Designing a nanobody against a bacterial DUF2314 domain-containing protein

The target is a bacterial DUF2314 domain-containing protein, with this sequence: MKKKNILKFPTQNDSFPFFKEILENGYHVFSMENAKVPDYYPSKFPDYPGVDVQHLHIGDVITIRVFFRIGSSQHVRADGGYLDLEVEHIEGETVFGVILTRLPKELPLQAGDSLEIYPDEILYKSQMTEH

The starting nanobody, numbered sequentially like the target, is: EVQLVESGGGVVQPGGSLRLSCVASRIISDYFHMAWYRQTPGNQRDWLATILRNGNTYYADSVKGRFTVSRDNAKNTVYLQMNSLRPEDTALYYCRDESLFYWGQGTLVTVSS

A model of the two together, with the target as the first chain:
């Protein structure tokens, strides 16, 4: 028996809005603003502190949550986890981060990839940013 | 590859306490987003508690004030302290690596007189 168990997230037969992005793009970045919309996600999530982007600096480590498309073509599901990113640059309120988290090779995102992240997607900032 | 092993489950009376442990097969300090879930027969796994890399902890309303998640980096272990246990806390308890999508095998907690 494999030690990996897929959490029973909704299947492609469910109508949750975030699942549309999963089907189209292979992943969806969790948004704290979307979590306020009734039935956007199938469950409740913690009240994360968020960040003030004006207090972020290049080199800071931020955390996001990403849901990935998983399963077979007949039983597509979503499963998610936390990714840590290093801030590469900031343009207005938009943050460009490089994925630090090592991920299974079959996923559409990998360590070293750059992501465009919006303020409502940044769950918190790590305290270990300076040397 | 990370492997997760839960332990500490058992039978306890209502009002009692248990401490669950989740030991990772390698150092988890670089991947330290861990959570606890539980599952009753015929139901989905319910999220209970999360401990993030920065040390922040979060709890489901059903367990807040009774359960505490913590960690010991030197032992590569995450804990779930469960106090004031109720019969409805009877379940199979799982830890999960929330960065690499790994689950443990589960440890059974039974709360009954």
């Amino acid at each position: 028996m494999k030690k990996k168990n897929i959490l029973k997230f909704p299947t492609q037969n469910d109508s949750f809005p975030f699942f549309k992005e999963i089907l189209e793009n292979g992943y969806h970045v969790f948004s704290m603003e979307n979590a306020k919309v009734p039935d956007y996600y199938p469950s409740k999530f913690p009240d994360y502190p968020g960040v003030d982007v004006q207090h972020l600096h290049i080199g800071d480590v931020i955390t996001i949550r990403v849901f990935f498309r998983i399963g077979s073509s007949q039983h597509v599901r979503a499963d998610g986890g936390y990714l840590d990113l290093e801030v590469e640059h900031i343009e207005g309120e938009t943050v460009f981060g490089v994925i630090l988290t090592r991920l299974p090779k079959e996923l559409p995102l990998q360590a070293g990839d750059s992501l465009e992240i919006y303020p409502d997607e940044i769950l918190y900032k790590s305290q270990m940013t300076e040397h | 590859e990370v492997q997760l092993v839960e332990s500490g489950g058992g039978v306890v009376q209502p009002g009692g306490s248990l401490r669950l442990s989740c030991v990772a097969s390698r150092i988890i300090s670089d991947y330290f987003h861990m959570a606890w879930y539980r599952q009753t027969p015929g139901n989905q796994r319910d999220w209970l508690a999360t401990i993030l890399r920065n040390g922040n902890t979060y709890y489901a309303d059903s367990v807040k004030g009774r359960f505490t998640v913590s960690r010991d980096n030197a032992k590569n272990t995450v804990y779930l302290q469960m106090n004031s246990l109720r019969p409805e806390d009877t379940a199979l308890y799982y830890c999960r690596d929330e960065s690499l999508f790994y689950w443990g095998q589960g440890t059974l907690v039974t709360v009954s007189s």

All structures and binding outcomes here come from computed predictions, not measurements.

What does Y31D/H33N/L52F do to the starting design? The binder's Tyr31, in CDR1, has no steady contact, while nearby His33 rests on target Tyr82 and hydrogen-bonds to Asp84. Binder Leu52, in CDR2, lies against target Tyr82 and Tyr124. The step brings a large predicted loss, and the nanobody cannot be placed with confidence. Asparagine may cover Tyr82 poorly, but any of the substitutions could be responsible.

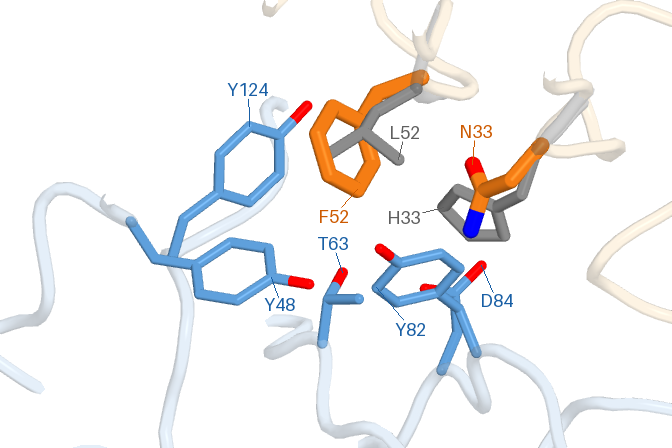
L52F and H33N near target Tyr82, Asp84 and Tyr124, with old side chains gray, new ones orange and target residues blue. These views use one predicted model apiece and draw its polar contacts as dashes; some don't hold up in repeat predictions, and the text doesn't count them.

How does the starting design take H33I/R96K? Besides His33, this changes the binder's Arg96, in CDR3, which forms a salt bridge with target Asp79 and a hydrogen bond to the Gly80 backbone, but sits near the similarly charged Arg65. The pair is predicted to diminish binding. No reliable pose emerges, so the cause is unclear, although isoleucine cannot supply histidine's hydrogen bond.

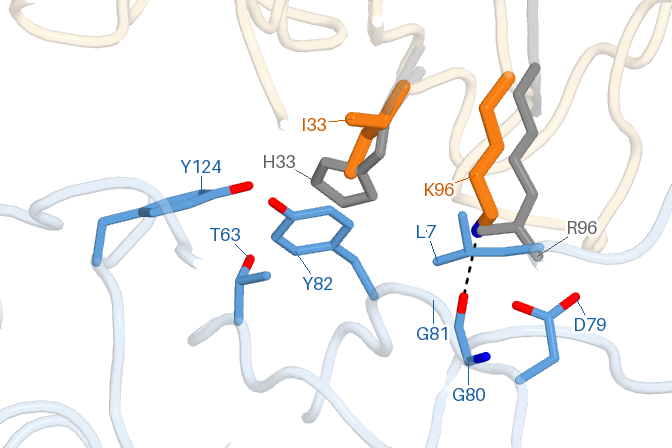
R96K and H33I near target Asp79, Gly80 and Tyr82.

What about H33I/L52Y/S99N? All three binder positions meet target Tyr82: His33 and Leu52 lie against it, and Ser99, in CDR3, hydrogen-bonds to its backbone. The variant is predicted to bind far more weakly, with no dependable pose. Changing so much around one target residue may be disruptive, and the starting design remains in place.

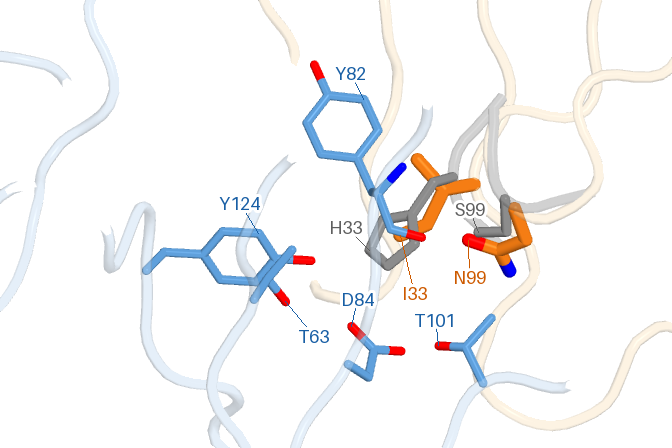
S99N and H33I, laid onto the earlier pose, near target Tyr82, Asp84 and Thr101.

What happens with R96K/S99Q, which changes the binder's link to target Asp79 and Gly80 along with its serine bond to the Tyr82 backbone? This step is predicted to boost binding and becomes the best design so far. Lys96 keeps arginine's contacts, while Gln99 only grazes target Tyr82 and Thr101.

The nanobody also shifts. Its framework residues Tyr37, Gln44 and Trp47 gain contacts with target Arg65, Pro42 and the Ser43 backbone region, respectively, while binder His33 loses its bond to Asp84 and Asn54 leaves Tyr124. The broader framework contact may explain the gain, which cannot be assigned to either substitution alone.

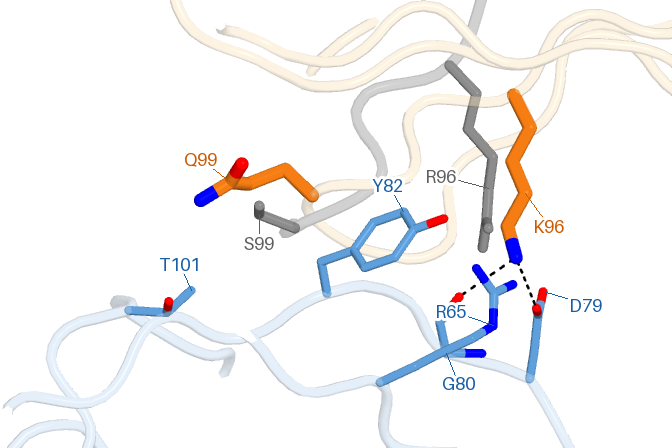
R96K and S99Q near target Arg65, Asp79, Gly80, Tyr82 and Thr101.

How does this design respond to H33I/L52F/Y102V? Binder His33 now touches target Tyr82 and hydrogen-bonds to Tyr124, Leu52 lies against both tyrosines, and the binder's Tyr102, in CDR3, has no steady partner. The result is a predicted gain, and all three substitutions are carried forward.

Ile33 stays on target Tyr82, Phe52 meets both tyrosines, and Val102 remains unengaged. A branched hydrocarbon beside an aromatic ring plausibly suits this tyrosine surface. H33I and L52F both appeared in earlier losses, so their effect seems to depend on the surrounding sequence.

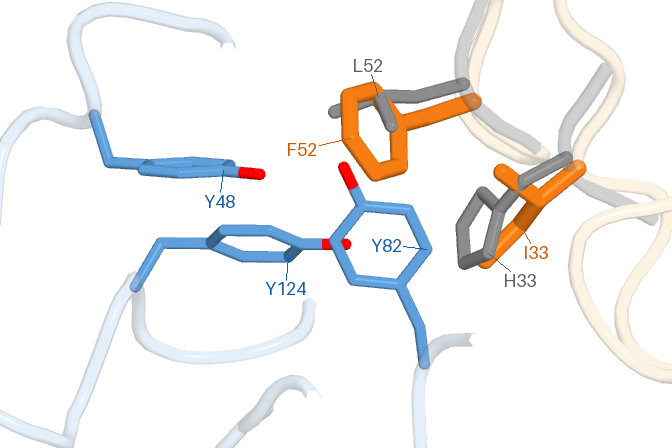
L52F and H33I beside target Tyr48, Tyr82 and Tyr124.

Where does I33F/Q99Y lead? In the best design so far, binder Ile33 rests on target Tyr82 and Gln99 hydrogen-bonds to that residue's backbone. The step is predicted to destabilize the complex greatly, leaving no trustworthy pose. Two added rings may crowd the space around Tyr82.

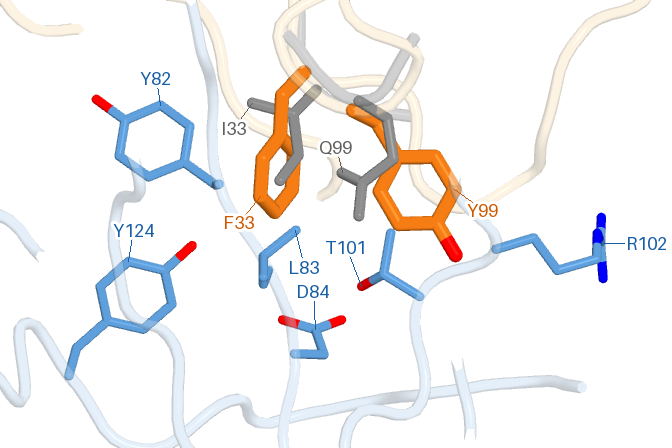
Q99Y and I33F near target Tyr82, Asp84 and Thr101.

What follows from S29L/Y31N in CDR1? The binder's Ser29 has no steady contact, while its Tyr31 now lies against target Met128. This variant is predicted to bind more weakly. Neither new residue engages the target, and a shift in pose costs binder Trp47 its backbone hydrogen bond with target Ser43. Losing the ring against methionine may contribute.

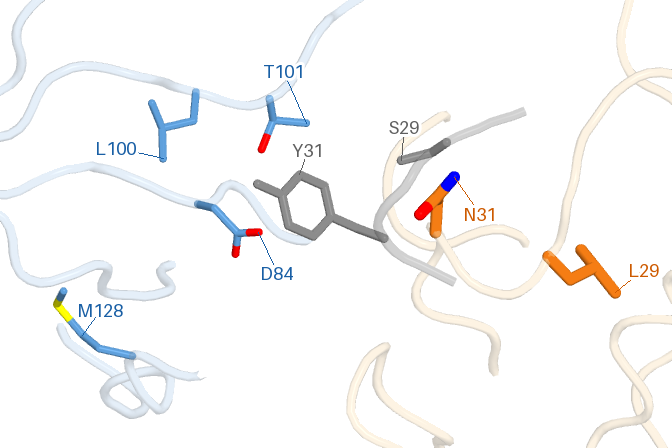
Y31N and S29L, with target Asp84, Leu100, Thr101 and Met128.

How does S29L/Y31N/L100S compare with the best design so far? It again replaces binder Ser29 and the Tyr31 that touches target Met128, along with CDR3's Leu100, which now lacks a steady contact. The outcome is a predicted loss. None of the new side chains finds a partner. Binder Phe52 reaches target Tyr48 as the pose moves, but this apparently does not offset the lost contacts with Met128 and Ser43.

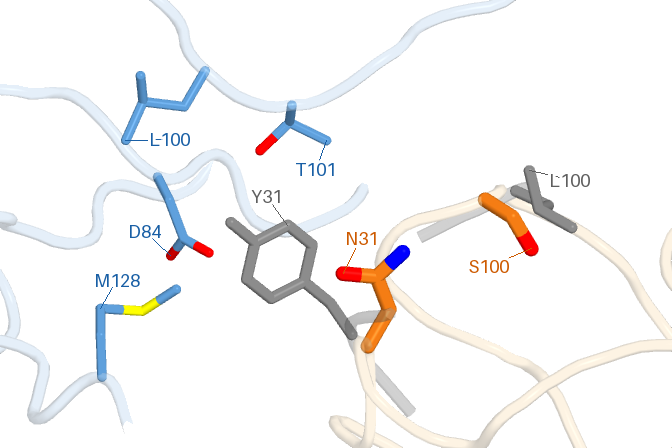
Y31N and L100S, with target Asp84, Leu100, Thr101 and Met128.

And D30R/Y31N/L100S, which reverses the charge at the binder's unengaged Asp30, replaces Tyr31 against target Met128, and shortens the unengaged Leu100? It is predicted to diminish binding. Binder Arg30 and Asn31 make no steady contact, Ser100 just brushes target Pro104, and Gln99 gains a hydrogen bond to target Asp84. The missing Met128 contact is shared with the previous two steps, which suggests that Tyr31 is useful in this design.

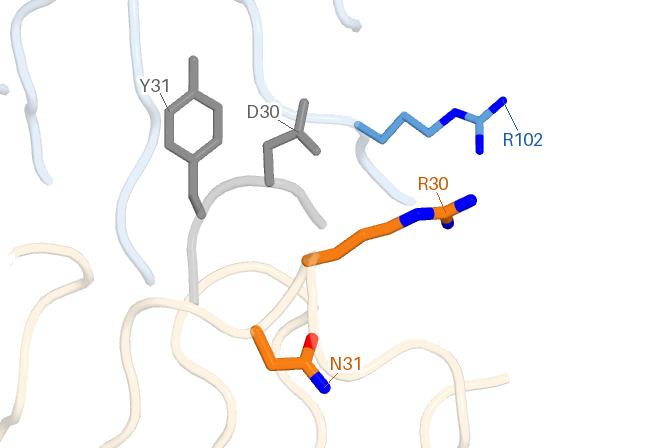
Y31N and D30R near target Arg102, with the old binder laid onto the new pose.

What does Y31V/Y58W/F101Y bring? Binder Tyr31 touches target Met128, and Tyr58, in CDR2, touches Pro46. The binder's Phe101, in CDR3, nestles against target Phe68, Gly80, Gly81 and Leu107. A large predicted loss follows, with no confident placement. A hydroxyl may fit poorly in Phe101's mostly nonpolar site, though the other substitutions could matter too.

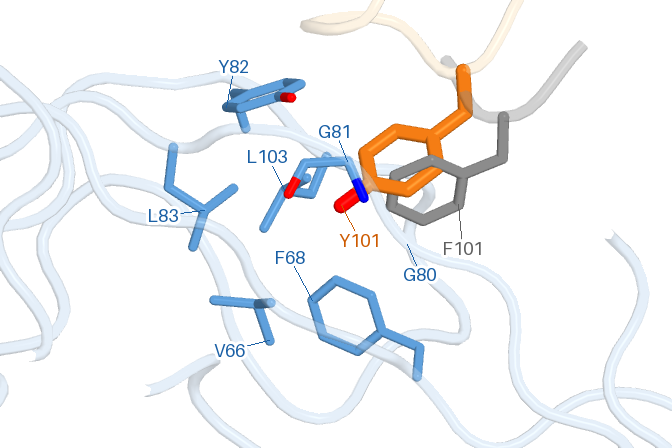
F101Y near target Phe68, Gly80, Gly81 and Leu103.

What happens when S29L/L100S changes only binder residues without steady contacts? The pair is predicted to destabilize the complex severely. Leu29 stays unengaged and Ser100 skims target Pro104, while the pose shifts and binder Trp47 loses its contacts with target Ser43 and Lys44. An indirect effect on loop shape is possible, but the contacts do not explain why this fares worse than the same pair with Y31N.

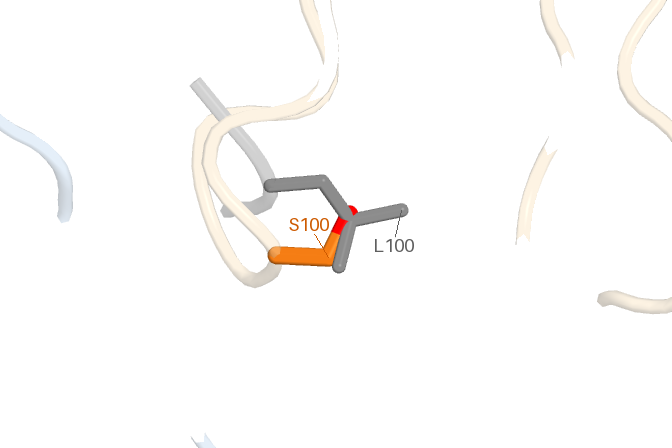
L100S, with no target residue close enough to be drawn.

How does I33L/R53Y/F101L fare? Binder Ile33 sits on target Tyr82, Arg53 in CDR2 only grazes Met128, and Phe101 occupies the site between Phe68 and Leu107. The variant is predicted to bind much more weakly and has no reliable pose. Leucine is nonpolar but lacks phenylalanine's flat face, which may matter against the target's glycines. Its effect is not separated from the other two changes.

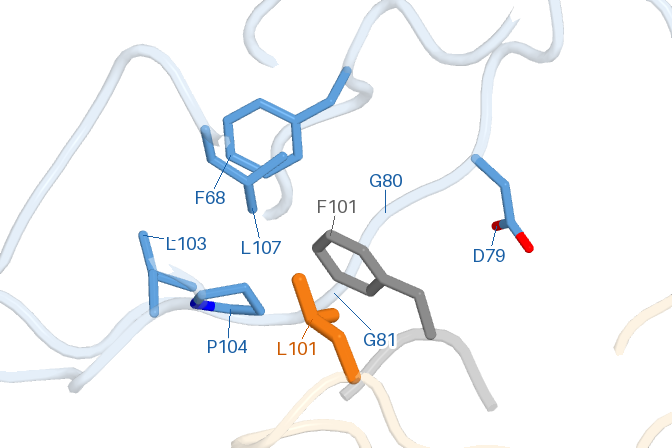
F101L near target Phe68, Gly80, Gly81 and Leu107.

What comes of F32N/Y58G/L100S? The binder's Phe32, in CDR1, and Leu100 have no steady contacts, while its Tyr58 rests on target Pro46. This step is predicted to stabilize the complex and becomes the best design so far.

None of the new residues holds a contact, but the pose shifts. Binder Phe52 now reaches target Pro46 and Tyr48, and Lys96 no longer sits close to target Arg65. Removing the ring at binder position 58 may let Phe52 settle in, and less charge repulsion may help. Binder Trp47 loses its bond with target Ser43 here too, so that bond appears dispensable.

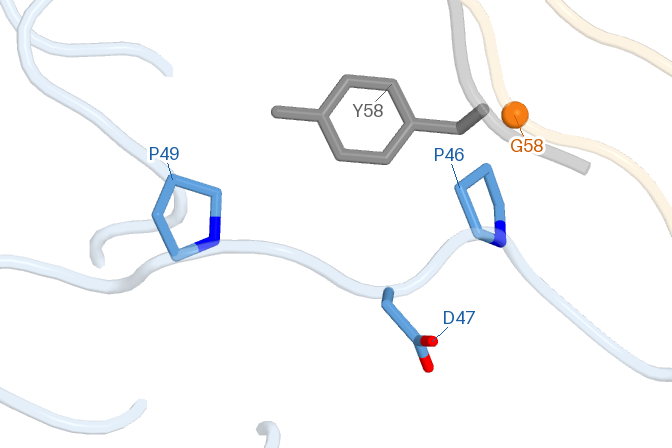
Y58G beside target Pro46, Asp47 and Pro49.

What does I33F/F52I/F101S do to this design? Binder Ile33 touches target Tyr82, Phe52 spans Pro46, Tyr48, Tyr82 and Tyr124, and Phe101's site now includes target Leu103. The predicted loss is large, and no dependable pose remains. Removing both phenylalanines probably gives up much of the buried nonpolar surface.

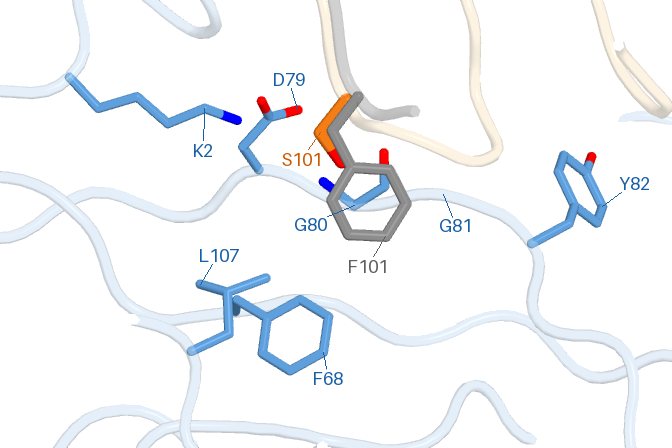
F101S, laid onto the earlier pose, near target Phe68, Gly80, Gly81 and Leu107.

How about T50S/F101W? The binder's Thr50, in CDR2, lightly touches target Pro46, and Phe101 lies against target Phe68 and its neighbors. The pair is predicted to diminish binding sharply, again without a confident pose. Since the threonine makes so little contact, tryptophan's bulk is the likelier cause, although it is not tested alone.

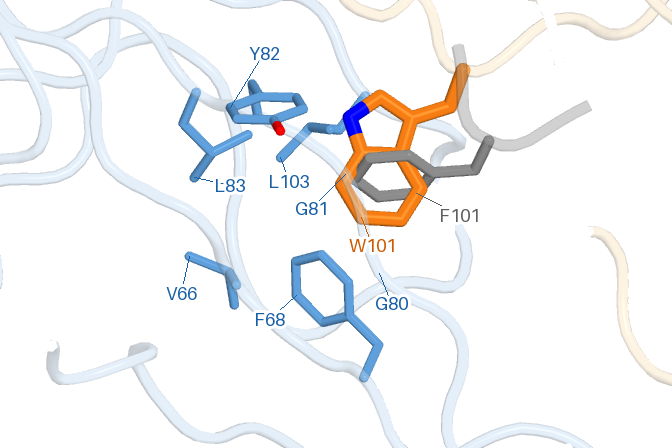
F101W near target Val66, Phe68, Gly80, Gly81 and Leu103.

What results from T50I/F52L, which replaces binder Thr50 at the edge of target Pro46 and the Phe52 ring that spans Pro46 and the nearby tyrosines? The variant is predicted to bind far more weakly. Ile50 reaches target Tyr82, but Leu52 keeps only Tyr124. The two aliphatic side chains apparently cannot replace the ring's coverage in this pose.

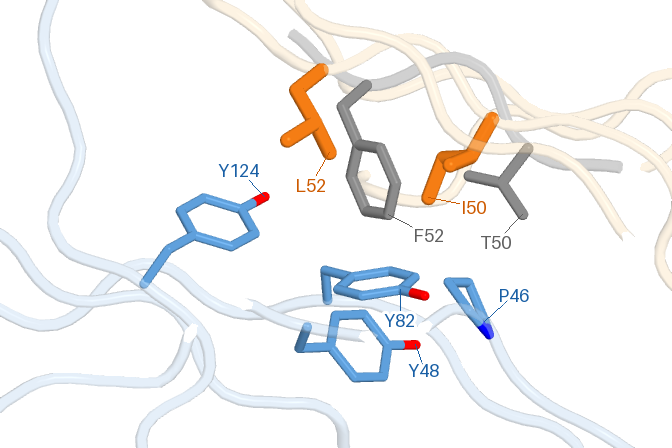
F52L and T50I beside target Pro46, Tyr48, Tyr82 and Tyr124.

The best design overall comes from the F32N/Y58G/L100S step and carries F32N/H33I/L52F/Y58G/R96K/S99Q/L100S/Y102V. Its modelled interface is confident, and it shows a large predicted gain over the start. Its sequence is: EVQLVESGGGVVQPGGSLRLSCVASRIISDYNIMAWYRQTPGNQRDWLATIFRNGNTGYADSVKGRFTVSRDNAKNTVYLQMNSLRPEDTALYYCKDEQSFVWGQGTLVTVSS

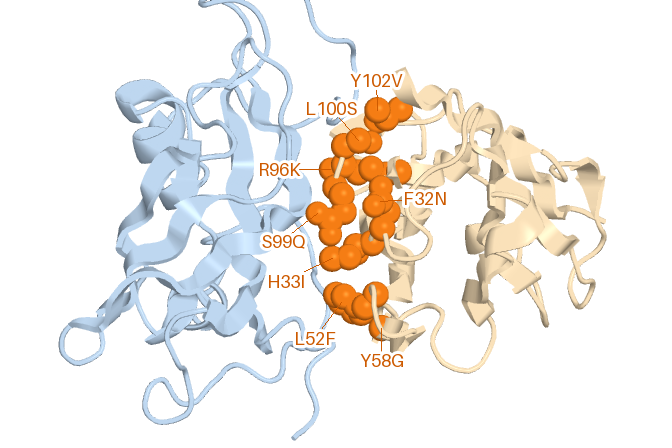
The whole final complex, with the target pale blue, the binder pale orange and side chains that differ from the start as orange spheres.

What, then, does this target want? The predictions favor phenylalanine at binder position 101, against target Phe68, Gly80, Gly81, Leu103 and Leu107. They favor another at 52, spanning target Pro46, Tyr48, Tyr82 and Tyr124, with isoleucine at 33 on Tyr82 and, possibly to leave room, glycine at 58.

Polar contacts complete the modelled interface. Binder Lys96 pairs with target Asp79 and the Gly80 backbone, Arg53 pairs with Asp84, and Glu98 and Gln99 hydrogen-bond to the Tyr82 backbone. In the framework, binder Tyr37 and Trp103 hydrogen-bond to target Arg65 and Asp79, respectively, Gln44 meets Lys8 and Pro42, and Trp47 covers Lys44 through Pro46.

The predictions disfavor variants that replace binder Phe101 or Tyr31, remove the Phe52 ring, or put aromatic bulk at 33 or 99. These changes always came with others, so the lessons describe combinations more securely than single residues. Even positions without contacts deserve care, since changing them can move the whole predicted pose.